The target is the HTH-type transcriptional regulator SinR from Brevundimonas.

Target sequence: MSNEPTPADLFTAAVGDRVREWREAVNQSRAELAGSAGISVGYLGKIERGKAAATITTIQAIAVALGASVSELLDVEGEGLGLAAKTASKPSDA

Starting minibinder: MSLEEEAKELLEEFKEVLEELEKLVAGKEVSDEVKELIENGKKIIRSVIRDEEENGEELEDEDLKDIIKAFRAYIKKMKREIRKILASS

All structures and changes in binding described here are computed predictions, not measurements.

Q: What happens when the starting binder takes two mutations in helix 3, Glu62 to Gln and Ile67 to Arg?

A: Predicted binding is greatly reduced, and the starting design remains the current lead. Glu62 forms salt bridges with the target's Arg30 and Arg49, and Ile67 rests against its Val41, but the variant cannot be placed reliably. Removing a negative charge near arginines and putting a positive one against a hydrophobic side chain could both hurt.

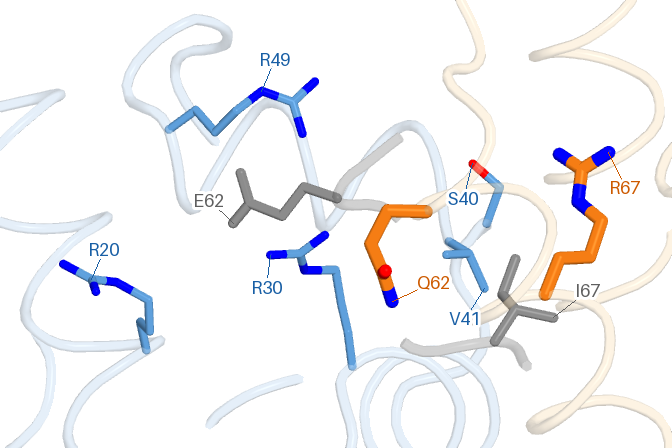
Glu62 to Gln and Ile67 to Arg near target Arg30, Val41 and Arg49, with old side chains gray, new ones orange and target residues blue. Here and below, any dashes link polar atoms that lie close in one sampled model; only those that persist from model to model count as bonds in the text.

Q: How does Val48 to Phe, in the binder's helix 2, fare?

A: It ranks lower and is dropped. Val48 only grazes the target's Val41, and Phe makes no lasting contact. Elsewhere, binder Asp66 gains a salt bridge with target Arg30, and binder Tyr74 and Lys77 reach target Glu32, while binder Glu62 stops packing against Arg30. The ring may shift the helices, though these contacts do not clearly explain the decline.

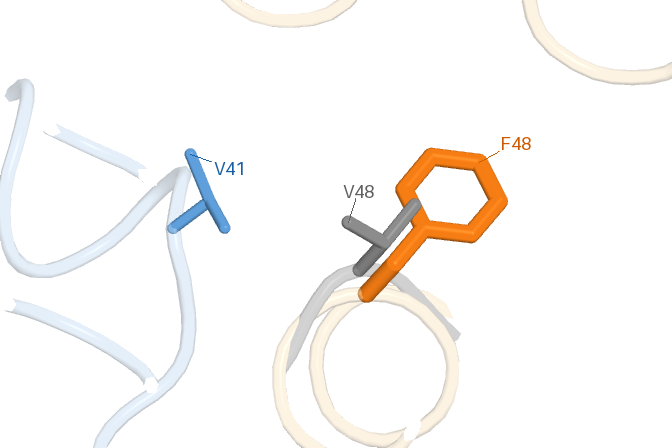
Val48 to Phe beside target Val41.

Q: What about Ile67 to Leu in helix 3?

A: This variant is a better predicted binder and becomes the current lead. Both side chains lie against the target's Val41, and the only other contact difference is that binder Glu62 loses its packing on target Arg30. Leu is similarly hydrophobic but branches farther from the backbone, which may suit the helix or the fit against Val41.

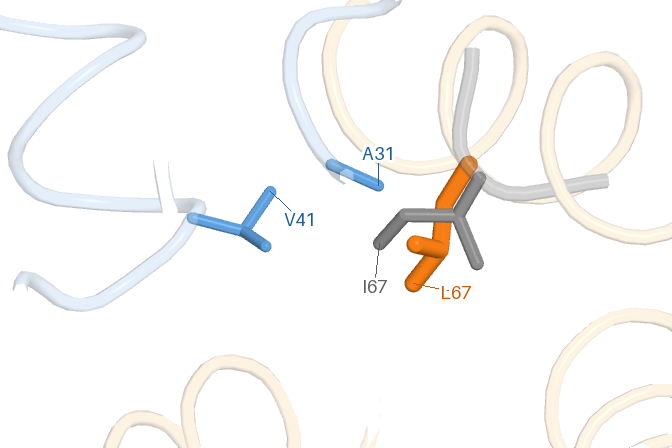
Ile67 to Leu near target Ala31 and Val41.

Q: With Leu67 in place, what do Ser47 to Glu and Glu60 to Ala do together?

A: Computed binding goes down sharply, and neither is kept. Ser47, in helix 2, sits against the target's Ala34, close enough for a hydrogen bond between its backbone and that of target Val41. Glu60, in a loop, forms salt bridges that include one with target Arg49. The variant has no dependable pose. Crowding at position 47 is a plausible cause, though the lost charge at 60 could contribute.

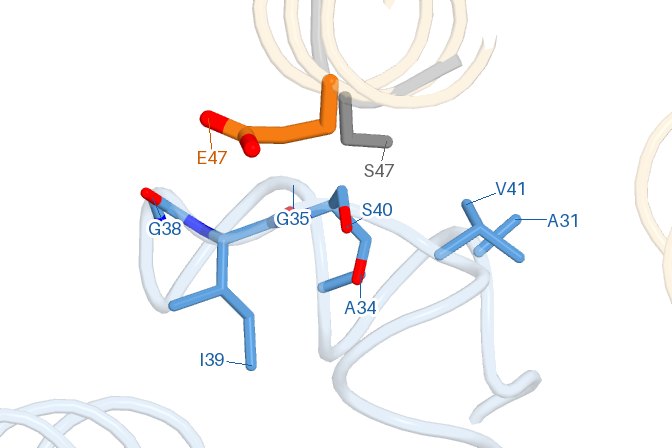
Ser47 to Glu, overlaid on the earlier design's pose, near target Ala34 and Val41.

Q: Suppose the binder's Asp63, in helix 3, changes to Tyr?

A: The variant is far less likely to bind, by the model, and is discarded. Asp63 pairs with the target's Arg49, and with Tyr there the binder finds no convincing position. The lost salt bridge, the bulk of the ring, or both may be responsible.

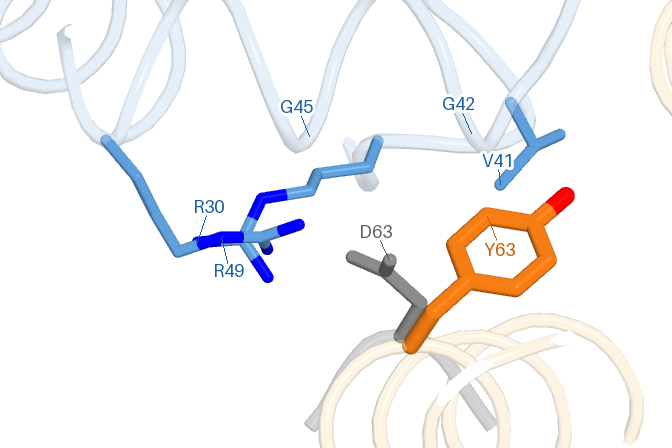
Asp63 to Tyr, overlaid on the earlier design's pose, near target Arg30 and Arg49.

Q: What is the effect of Lys43 to Pro in helix 2?

A: Predicted binding is essentially unchanged, so Lys43 stays. Either residue lies against the target's Gly35, suggesting that this contact needs no charge. Binder Ser47 gains packing on target Ser40, while binder Glu60 loses a salt bridge with target Lys51. Proline usually strains a helix, but no clear penalty appears here.

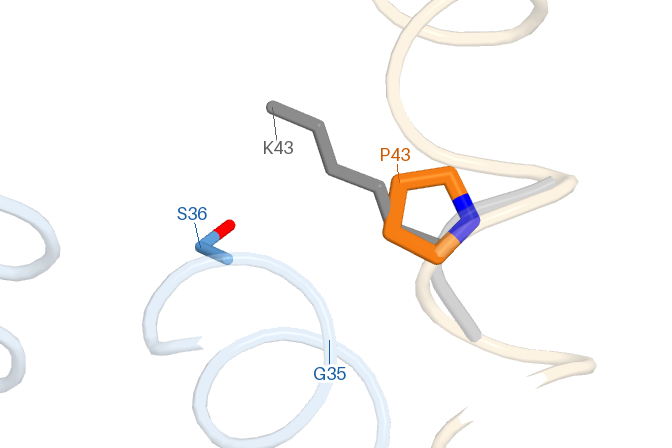
Lys43 to Pro beside target Gly35 and Ser36.

Q: How does the binder respond to Glu62 to Ala together with Asp66 to Gln?

A: It ranks far lower, and the current lead stands. In helix 3, Glu62 bridges to the target's Arg30 and Arg49, and Asp66 brushes Arg30. After the mutations the docking is uncertain. Taking negative charge away from this basic patch is a likely reason, although neither mutation can be blamed alone.

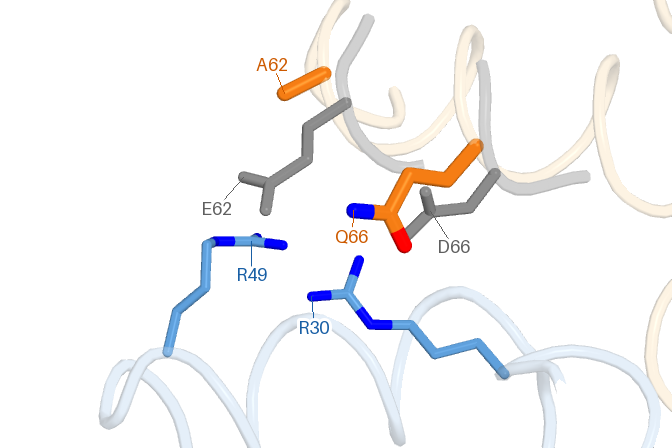
Glu62 to Ala and Asp66 to Gln near target Arg30 and Arg49.

Q: Where does Leu67 to Met rank?

A: It ranks lower, so Leu67 is retained. Met still meets the target's Val41, and the contacts alone do not explain the difference. Its flexible, unbranched chain may fit less snugly or cost more to hold still.

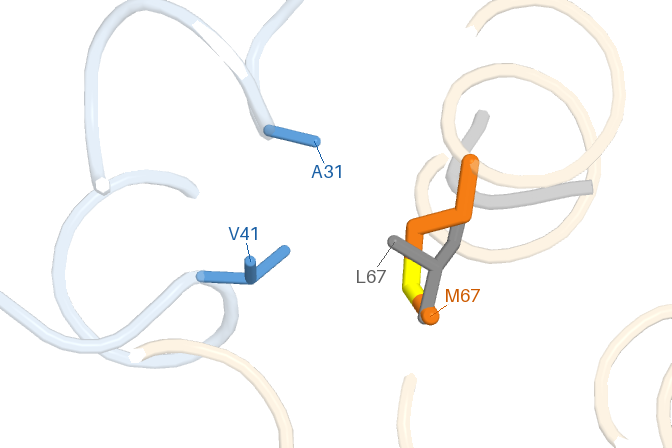
Leu67 to Met near target Ala31 and Val41.

Q: What follows from Ser47 to Met in helix 2?

A: The result is a much poorer predicted binder, which is set aside. Ser47 nestles against the target's Ala34 and shares a backbone hydrogen bond with its Val41, whereas the Met variant yields no trustworthy complex. Together with the earlier Glu variant, this suggests that a long side chain here holds the backbones apart, whether charged or not.

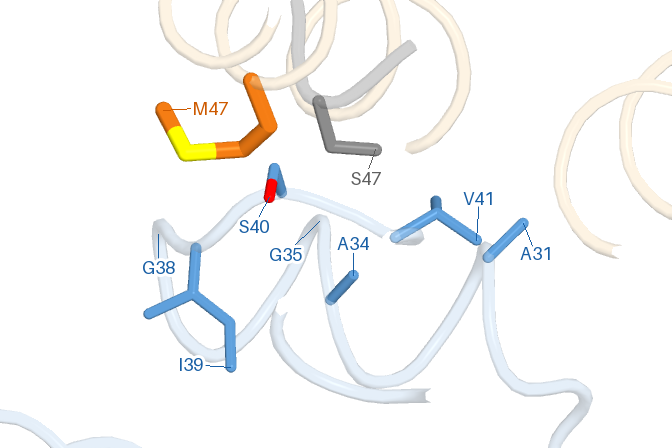
Ser47 to Met among target Ala31, Ala34, Gly35 and Val41.

Q: And Asp51 to Ser, one turn farther along the same helix?

A: Computed binding goes up, and Ser51 joins Leu67 in the current lead. Asp51 hydrogen bonds to the target's Ser40 and to the backbone of its Val41 and Gly42, while also pressing against Ser40 and Val41. Ser keeps the hydrogen bonds without that packing. A smaller, neutral group may satisfy the same partners with less crowding and a lower cost of shedding water.

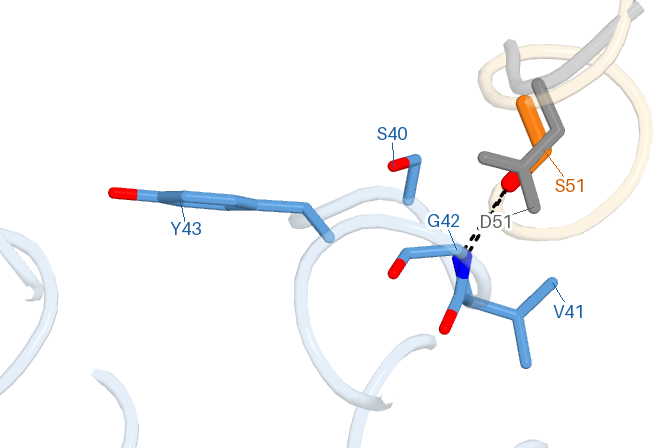
Asp51 to Ser near target Ser40, Val41 and Gly42.

Q: What does Asp66 to Ser do in helix 3?

A: Computed binding holds about level, and Asp66 is kept. In the current lead Asp66 leans on the target's Arg30, which Ser only just reaches. Neither the charge nor the closer contact seems essential at this position.

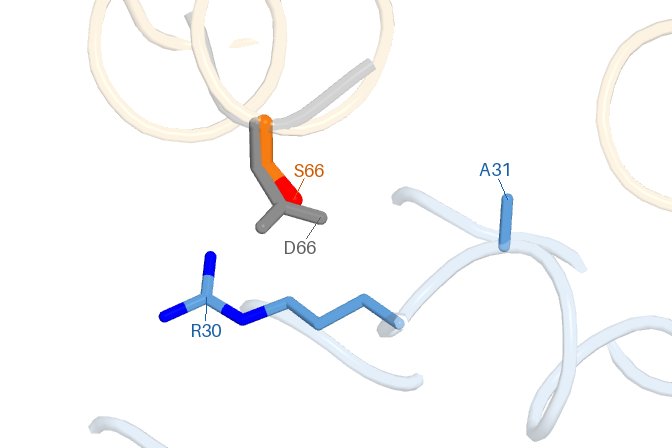
Asp66 to Ser beside target Arg30 and Ala31.

Q: How about combining Lys43 to Ala with Glu57 to Ser?

A: The variant ranks about the same and is not adopted. Ala43 touches the target's Gly35 as Lys does, and loop position 57 has no consistent target contact as either Glu or Ser in this comparison. Binder Glu60 gains packing against target Arg49, without evident benefit. Position 43 again looks tolerant.

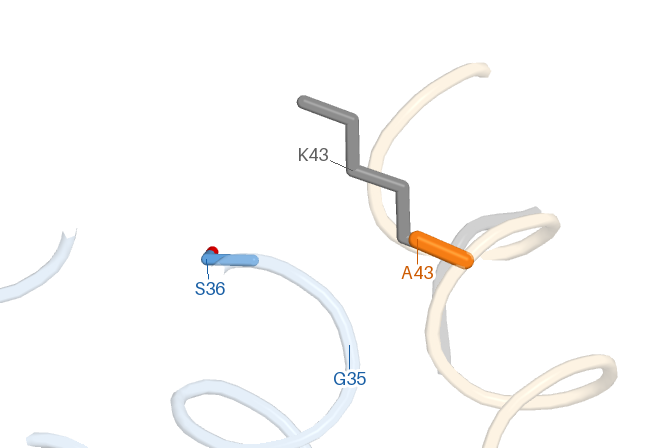
Lys43 to Ala beside target Gly35 and Ser36.

Q: What comes of Leu59 to Gln, in the loop, plus Asp66 to Asn?

A: Predicted binding falls steeply, leaving the current lead in place. Leu59 lightly touches the target's Gly42 and Asp66 rests on its Arg30, but the variant's placement is unreliable. Since Ser is tolerated at 66, suspicion falls on Leu59, which might help hold the loop in shape. Neither mutation is tested alone, however.

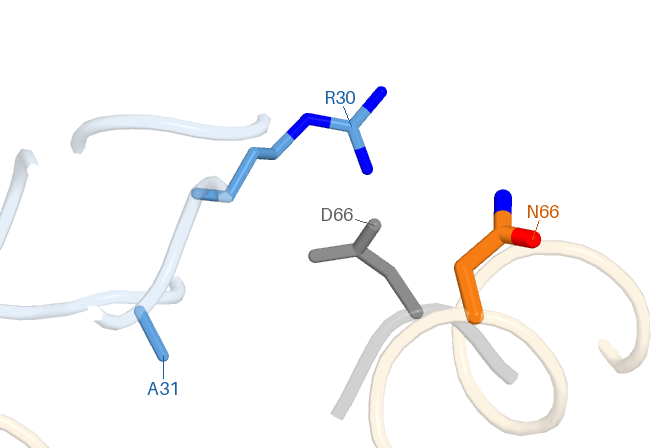
Asp66 to Asn, overlaid on the earlier design's pose, near target Arg30 and Ala31.

Q: How does Ser51 to Thr compare with the current lead?

A: It is a poorer predicted binder, so Ser51 stays. Thr preserves the hydrogen bonds to the backbone of the target's Val41 and Gly42 but loses the one to its Ser40. The added methyl group may constrain the hydroxyl in a tight space, consistent with Ser also outranking the larger Asp.

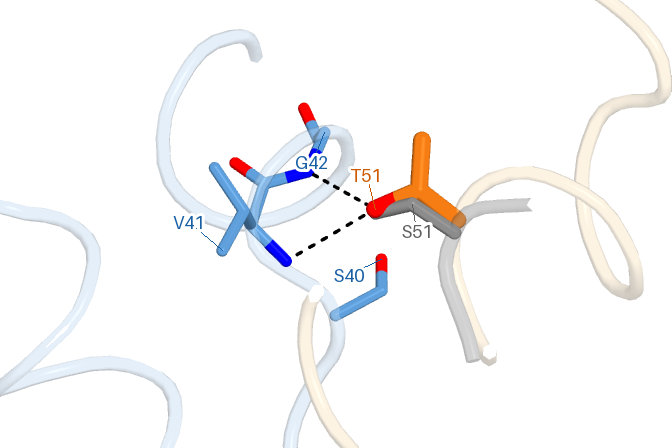
Ser51 to Thr near target Ser40, Val41 and Gly42.

Q: What if helix 3 takes both Asp66 to Trp and Leu67 to Tyr?

A: By the model, this variant is much less likely to bind, and it is rejected. Asp66 and Leu67 lie against the target's Arg30 and Val41, respectively, and no well-defined complex emerges once they are replaced. The aromatic rings may be too large for the space, though their separate effects are unknown.

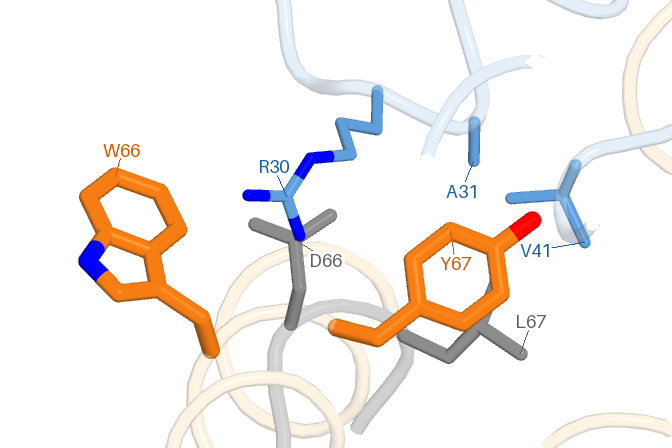
Asp66 to Trp and Leu67 to Tyr, overlaid on the earlier design's pose, near target Arg30, Ala31 and Val41.

Q: What do Ser47 to Ala and Glu60 to Pro do together?

A: Predicted binding is improved, and both mutations enter the current lead. Ala47 retains the packing on the target's Ala34 and the backbone hydrogen bond with its Val41, neither of which needs a hydroxyl. Pro60 gives up the salt bridge with target Arg49 and only skims that residue. Ala may favor the helix while staying small, and Pro may stiffen the loop, but the gain cannot be assigned to either.

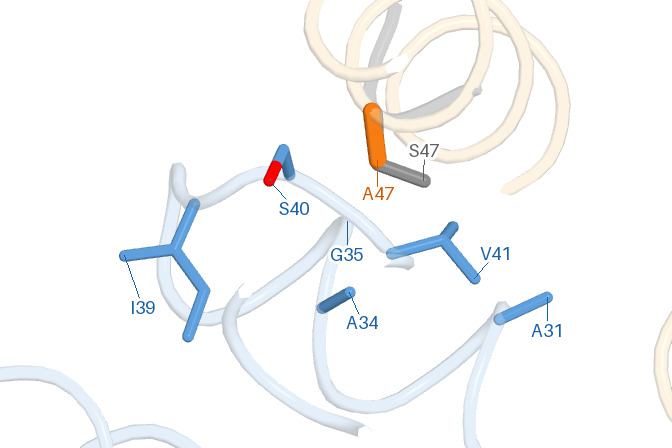
Ser47 to Ala among target Ala31, Ala34, Gly35 and Val41.

Q: What is the effect of Glu22 to Val in helix 1 with Asn40 to Lys in helix 2?

A: Predicted binding is about unchanged, and neither is carried forward. Position 22 makes no stable target contact before or after, and the faint contact of Asn40 with the target's Ser36 disappears with Lys. Both positions appear to lie outside the core of the interface.

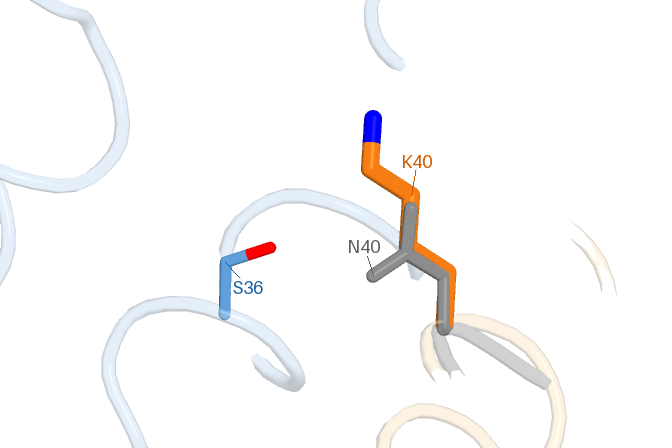
Asn40 to Lys near target Ser36.

The best design overall carries Ser47 to Ala, Asp51 to Ser, Glu60 to Pro and Ile67 to Leu. It is a far better predicted binder than the start, and its interface is modelled with confidence.

Final sequence: MSLEEEAKELLEEFKEVLEELEKLVAGKEVSDEVKELIENGKKIIRAVIRSEEENGEELPDEDLKDLIKAFRAYIKKMKREIRKILASS

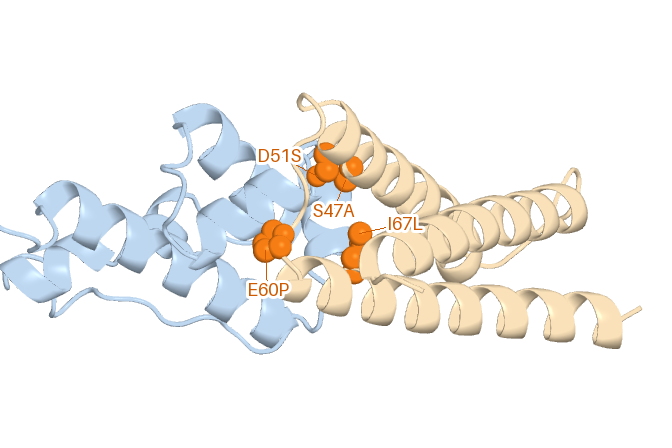
The whole final complex, with the target pale blue, the binder pale orange and the side chains that differ from the start as orange spheres.

Against this target, the predictions favor a helix 2 that approaches closely through small side chains. Binder position 47 suits Ala or Ser, lying against target Ala34 and bonding backbone to backbone with target Val41. Position 51 does best with Ser, which hydrogen bonds to the backbone of target Val41 and Gly42. Around them in the final model, binder Ile44 covers target Ala31 and Glu32, binder Arg50 bonds to the backbone of target Gly38, and binder Glu54 now supplies the hydrogen bond to target Ser40. Binder Glu57 pairs with target Lys46, and binder Tyr74 and Lys77 engage target Glu32, though no variant isolates these supporting contacts.

On helix 3, the predictions favor Leu over Ile or Met at position 67, and acidic residues facing the target's Arg30 and Arg49. Binder Asp63 bridges to both arginines in the final model. Glu62 also seems worth keeping, although it is only changed in paired mutations and, like Leu67, is not among the final model's main contacts. Binder position 43 is tolerant, position 66 accepts Ser, and position 60 need not be acidic. The changes to avoid are long side chains at 47, Phe at 48, Thr at 51 and Tyr at 63, along with, on the less certain evidence of paired mutations, a neutral residue at 62, Gln at 59 and very bulky residues at 66 and 67.